Q: The surface this minibinder covers on Ribonuclease Z from Cytophagales takes in a strand edge, part of a helix and a nearby loop.

The target, possibly one domain of the enzyme, is: MEFQVTVLGANSAIPAHGRNQTSQLVNIGNNYLLIDCGEASQIQLRKFKLKFSKIDFIFISHLHGDHYFGLMGLISSFHLHKRSRLLTIFGPNGLDEIITVQLKHSNTRLNFPLRFVPTQSDGIQLILEEKNFRVFSFPLKHRLPCTGFLIKEKPGLLNLIKEKLQETHVPIDAINKLRQGRDVLDEAGNIRFAVEEFAHPPKTPRSYAFCSDTVFDPEIVPYLEGVNLLYHEATFGQDEEKRAADTLHSTAAQAGKIASMANVGKLLLGHYSTRYQDLSPLLQEAKAEFPESYLSEEGITYEVE

The 74-residue starting binder is: RPLTTEEAEALVAQAEEILDRLERGEEVELPEGVEIDPDLSALTFRVERDGEIVATLPIYARLSREEWEALRRR

A model of the two together, with the target as the first chain:
């Protein structure tokens, strides 16, 4: 199953230096999740030839404009392209009202149904459950109610040991049970075919966490423990630590500290201040705290490994 | 627990049936949690679980504002 993150916009409040406001496209098992929707999100989707029409889920971290101002343009484009499938939008209370007021004043009757799912900023919350994955929201510390998102694979079907199946002549209906991680019982209720004997060990489910705007907050570490890929805002360098604290943002070094404390696989930095044309100092200070740190770059696809 | 995509699609189908009946001029008793929004020409489902709103689904209709207002007065 694919599990990929493509960065559409890596900048903070204002587009600058050829970088656009925050937006990411996640592909998990051919399900397309848009996380934040900065004003250039649709343009970037087209520029990178991404599957615009397949986006069924949109997640908005908070209601600062650089995280959602592209949303109405995207909805309008879905309408003009005759979308008929359900679109689900997750975000803080009030986002549904913002969308509704704009549709009202444009006399727009959408060609497709919308579902709004409110996020809560008071704890981790399961917000989406699909066949092969779940999405949770978790609280962040920012000026507005703000959440991150945690995308976790569900356990897949097991890989069976083909030689063992052939040697034992395992029936097809028993093979299906074994793939699901179920022991096959005889009529007396005893184990006839044990999963442990006929299947390779299960693969550990992968996970991706998106930490939007937040002050340095070690209280989020339990939500992030062991995630394979972490995105964390790195709006400022450590030399601007006071400004980061005063504006409820993080430094790149602080993002690295969070990644280290949570024992993540890799850290992806973003939400860069417009003051930084050269991002290498941000990367260097994050690597000093967590060696597997990377800059998010627009149009680059990162694998969740 | 969140509303599943299948549950949401079932609500959409239910709302479309309600709207078809209303557009034919039939009297329809609206289910609990369904509101009429004449400004959008929509039936809005507000789904609660354990006292929390877990989803809001506006389903759009072809009725005029006046027709929506008349239904709401019933």

How do they meet?

A: Binder strand 3 pairs with the target through backbone hydrogen bonding between its T56 and target F116, while several binder residues gather around target R115. The structures and binding outcomes here are all predictions, with no measurements behind them.

Q: Binder T5, in helix 1, hydrogen-bonds to target R115 and E130. Could T5->V weaken the interaction?

A: Yes, it likely weakens it, and no reliable pose emerges. Valine has threonine's shape without its hydroxyl, which those charged partners probably need.

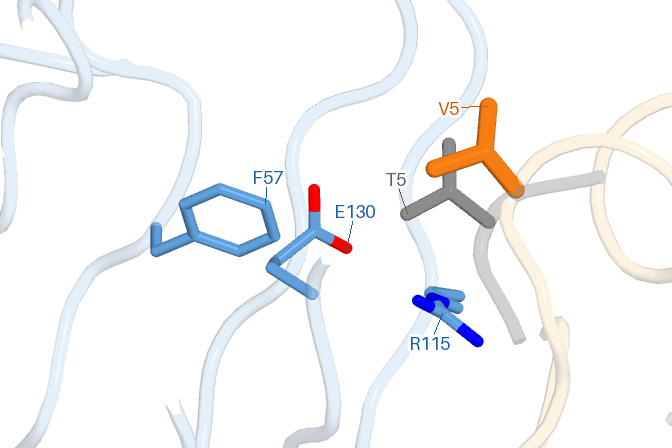
T5->V is shown near target F57, R115 and E130, with the old side chain gray, the new one orange and target residues blue. Dashes in these pictures mark polar contacts in a single prediction; a bond that most other predictions lack is treated as absent in the text.

Q: Binder L3 hydrogen-bonds through backbone to target R115, and A8 rests against that arginine. Summarise the binding consequence of L3->M/A8->L.

A: Greatly reduced binding is predicted. The variant has no dependable placement, and this round cannot separate the two replacements.

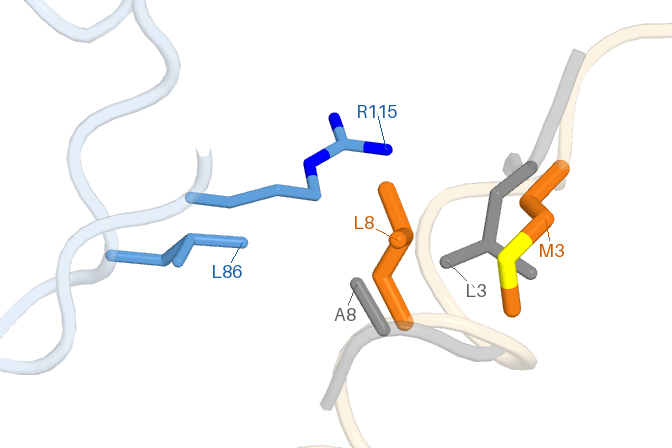
L3->M/A8->L is shown with target L86 and R115.

Q: At that same loop contact with target R115, is L3->K going to bind worse?

A: Yes, worse, in the prediction, with the pose unresolved. A positive charge may be unwelcome beside the arginine.

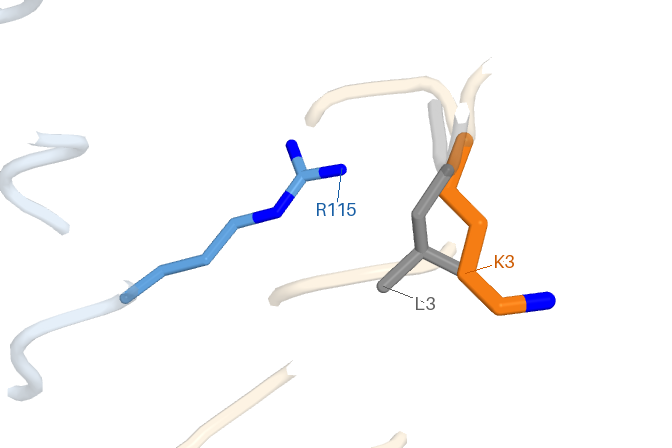
L3->K is shown beside target R115.

Q: Binder A8 touches target R115, whereas E52 in strand 3 has no lasting contact. Does binding survive A8->I/E52->D intact?

A: No, it is predicted to weaken sharply, leaving no trustworthy pose. Branched isoleucine may crowd the interface, though the shorter acid could contribute.

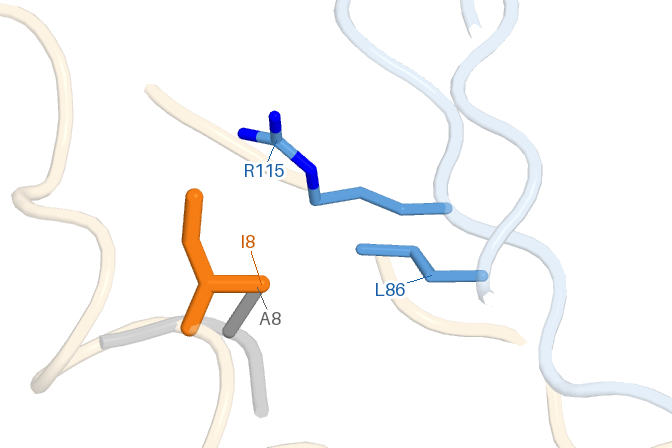
A8->I is shown with target L86 and R115.

Q: Could A8->L alone, where helix 1 meets target R115, weaken the interaction?

A: Yes, it likely does, and the placement is uncertain. Every variant enlarging A8 fares worse, suggesting limited room. The steeper drop with L3->M/A8->L implies that methionine adds its own cost.

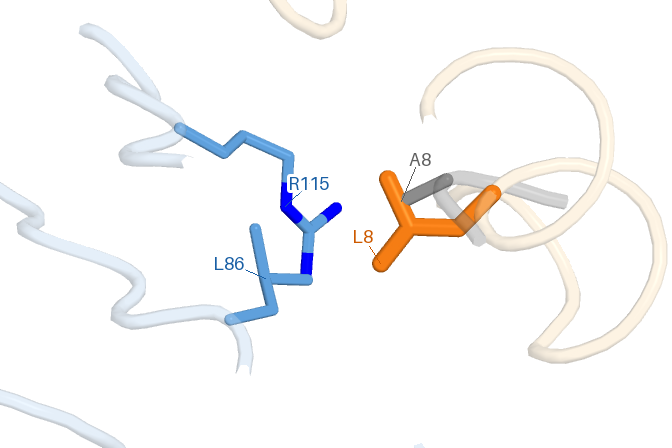
A8->L is shown with target L86 and R115.

Q: Binder A55, in strand 3, lies against target R115. What is the consequence of A55->S?

A: Enhanced binding is predicted, so this replaces the starting design as the current lead. S55 hydrogen-bonds to R115, plausibly because a small hydroxyl suits that polar partner. Binder L19 and E23 gain packing and a salt bridge, respectively, with target R109, and binder D39 gains a backbone hydrogen bond with target K104. Binder L3, T4 and T5 lose their bonds to R115.

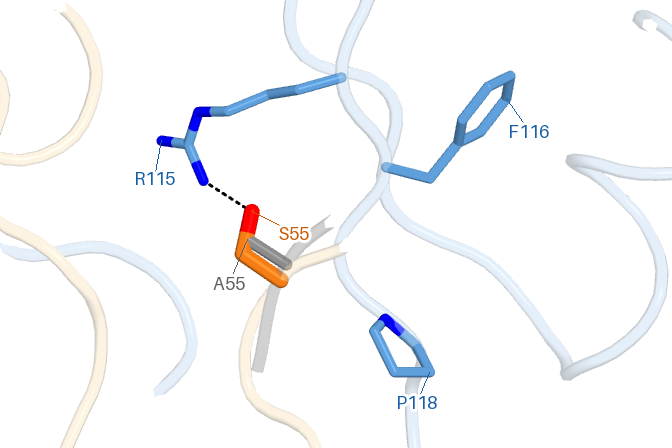
A55->S is shown with target R115, F116 and P118.

Q: In the current lead, loop residue P2 nestles against target L126, I127 and L128. Is P2->Y going to bind worse?

A: Yes, far worse, by prediction, with no clear pose. Compact, rigid proline may fit this hydrophobic patch better than a large aromatic ring.

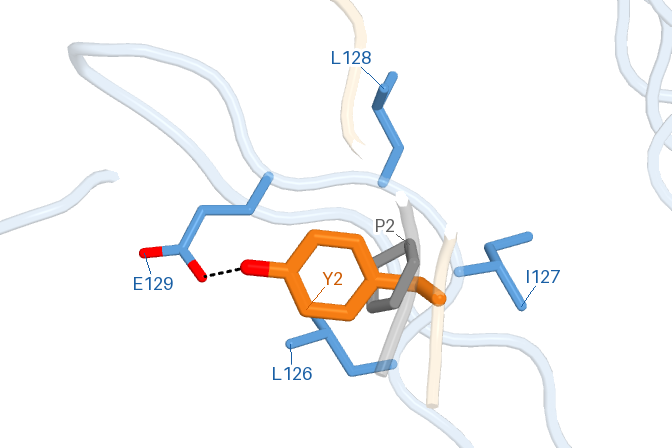
P2->Y is shown with target L126, I127, L128 and E129.

Q: Binder P2 covers that patch, while T56 hydrogen-bonds to target D96 and pairs with the target F116 backbone. Does binding survive P2->R/T56->L intact?

A: No, predicted binding falls steeply, and the binder cannot be placed reliably. Charge on a hydrophobic patch or the missing hydroxyl could be responsible.

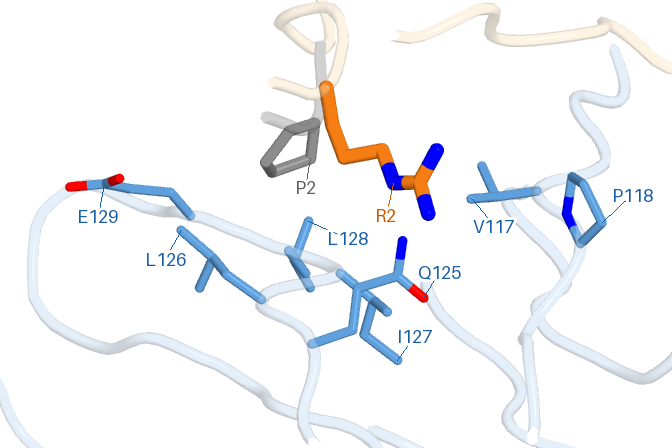
P2->R is shown near target L126, I127 and L128.

Q: Could T56->Y, at those contacts with target D96 and F116, weaken the interaction?

A: Yes, it likely weakens it. Y56 keeps the backbone pairing and leans on F116, but the D96 bond disappears. The pose shifts, with binder L3 regaining target R115 and binder I53 leaving target P118. The added packing apparently fails to compensate.

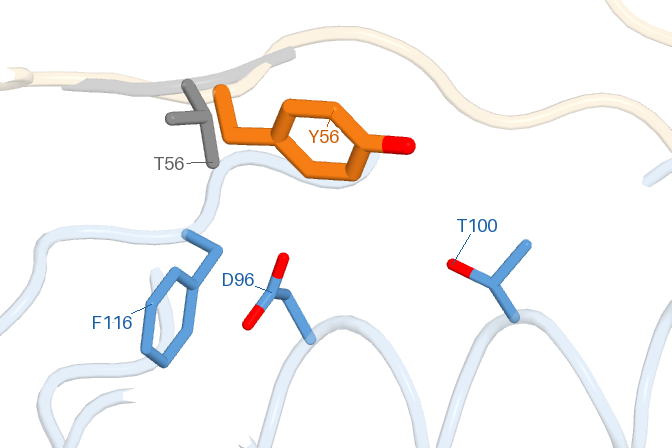
T56->Y is shown with target D96, T100 and F116.

Q: Neither binder E48, in strand 2, nor L63, in a loop, holds a steady target contact. Summarise the consequence of E48->R/L63->A.

A: Reduced binding is predicted. Neither new residue engages the target. Contacts rearrange elsewhere, and binder S55 and Y60 lose hydrogen bonds to target R115 and T100, respectively, but the contacts do not explain why.

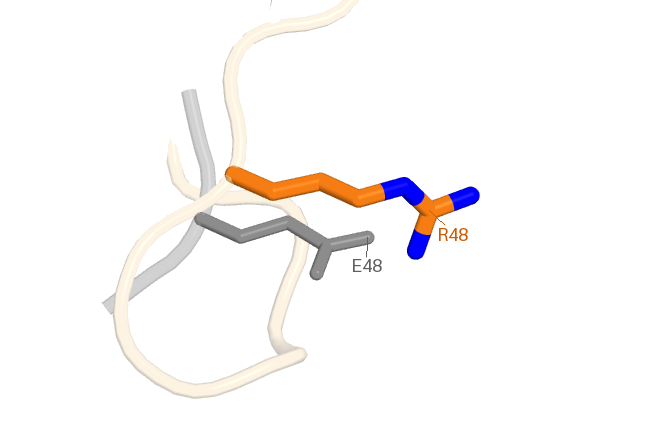
E48->R is shown with no target residue close enough to draw.

Q: Binder E23, in helix 1, forms a salt bridge with target R109, and S55 hydrogen-bonds to target R115. Is E23->W/S55->Y going to bind worse?

A: Yes, much worse, according to the prediction, which offers no firm pose. Both arginines lose a polar partner to a bulky ring, and either loss could matter.

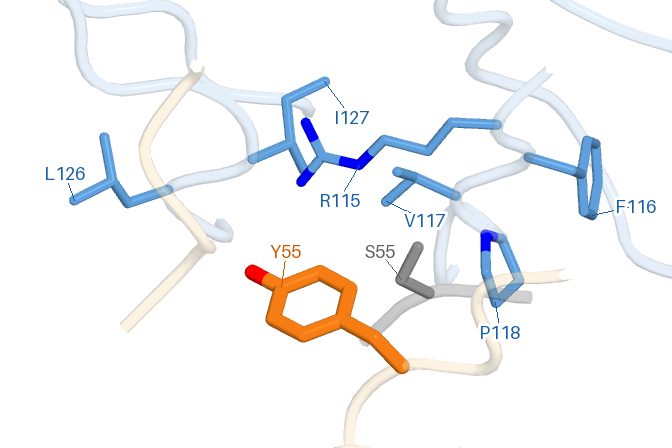
S55->Y is shown near target R115, F116, V117 and P118.

Q: Binder T5 hydrogen-bonds to target E130, and loop residue L40 sits against target T100 and V101. Does binding survive T5->P/L40->I intact?

A: No, a large loss is expected, with no credible pose. Proline removes the hydroxyl and isoleucine changes the packing shape, so either may be at fault.

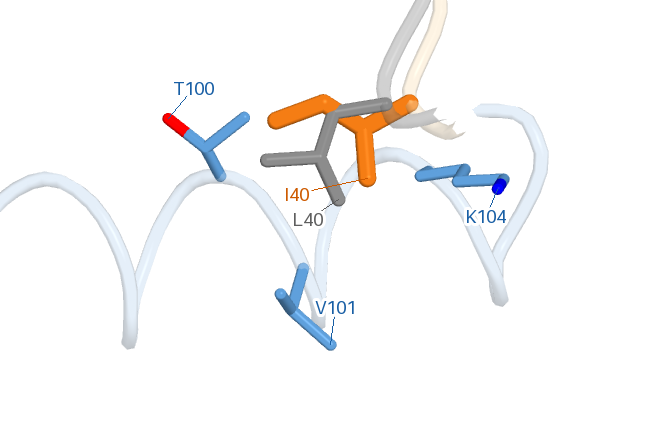
L40->I, laid onto the earlier design's pose, is shown with target T100, V101 and K104.

Q: Binder V54 only grazes target V117 and P118, next to S55 and its bond to target R115. Could V54->W/S55->W weaken the interaction?

A: Yes, the predicted weakening is severe, and no placement is convincing. Adjacent tryptophans may be too bulky for this stretch of strand 3.

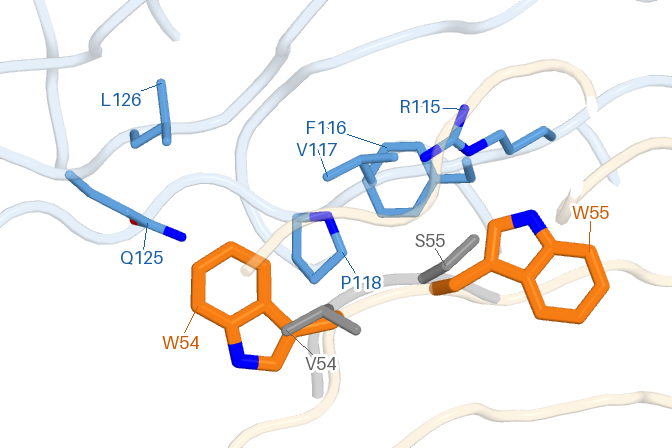
V54->W/S55->W is shown near target R115, F116, V117 and P118.

Q: Binder P58, in strand 3, rests on target F116. Summarise the consequence of P58->R.

A: Greatly enhanced binding is predicted, and R58 joins S55 in the current lead. In a shifted pose, it forms a salt bridge with target D96, lies against target T100 and pairs backbones with target L114. Arginine probably helps twice, supplying a complementary charge and the backbone NH that proline lacks. Binder D39 now bridges to target K104 and binder L3 regains target R115, while binder L19 and E23 leave target R109.

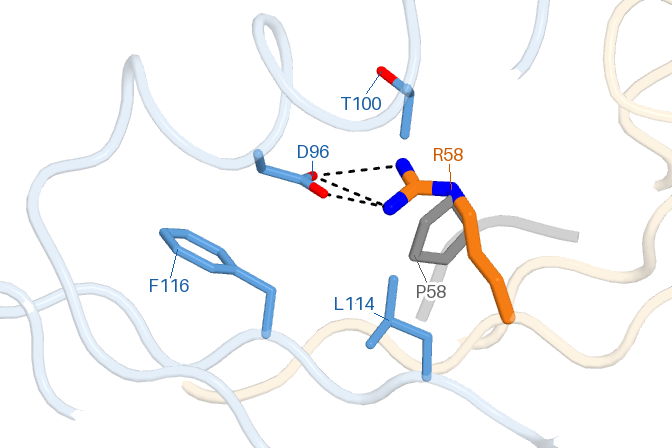
P58->R is shown with target D96, T100, L114 and F116.

Q: Binder V12, in helix 1, touches target P113. Is V12->Y going to bind worse?

A: Yes, far worse, as modelled. Y12 still touches P113, but binder R58 loses its packing against target T100. The larger ring may disturb the fit, although so small a contact change hardly explains the drop.

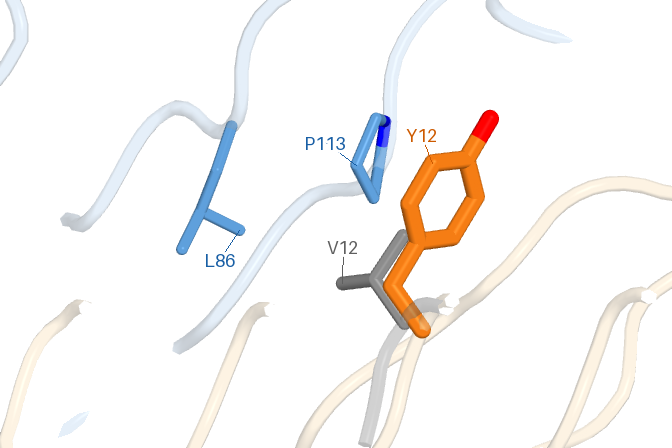
V12->Y is shown with target L86 and P113.

Q: Binder Y60, in strand 3, lies against target R109 and L110, and loop residue A61 just brushes R109. Does binding survive Y60->F/A61->G intact?

A: Yes, and it is predicted to improve, so both replacements are kept. F60 retains those contacts and adds target L103. G61 still skims R109, while binder L63 loses a backbone bond to it. Phenylalanine may suit the leucines better, but glycine's flexibility could also contribute.

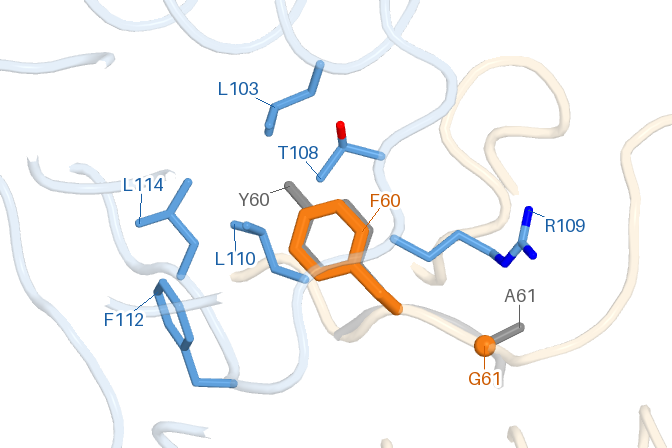
Y60->F/A61->G is shown near target L103, R109 and L110.

Q: Which design comes out best overall?

A: The one carrying A55->S/P58->R/Y60->F/A61->G, predicted to bind far better than the start, with a confidently modelled interface.

Its sequence is: RPLTTEEAEALVAQAEEILDRLERGEEVELPEGVEIDPDLSALTFRVERDGEIVSTLRIFGRLSREEWEALRRR

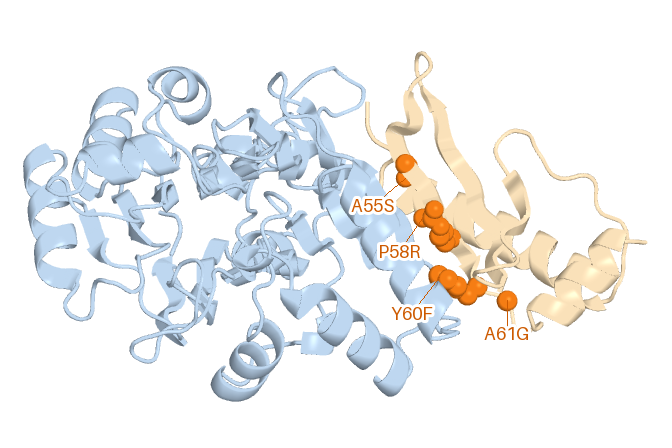
The final complex shows the target in pale blue, the binder in pale orange and the side chains changed from the start as orange spheres.

Q: What does this target want from a binder?

A: The predictions favor a binder strand that pairs with target F116 and L114 through positions 56 and 58. Along it, they prefer small, polar S55 for target R115, threonine at 56, positive R58 for target D96, and aromatic F60, alongside G61, for target L103, R109 and L110.

Around that strand, they favor compact P2 on target L126 to L128, a hydroxyl at binder position 5 for target E130, acidic D39 for target K104, and hydrophobic L40 against the target helix. They disfavor extra bulk at binder positions 2, 8, 12 and 56, lysine at 3 and, judging only from combined replacements, large aromatics at 54 and 55.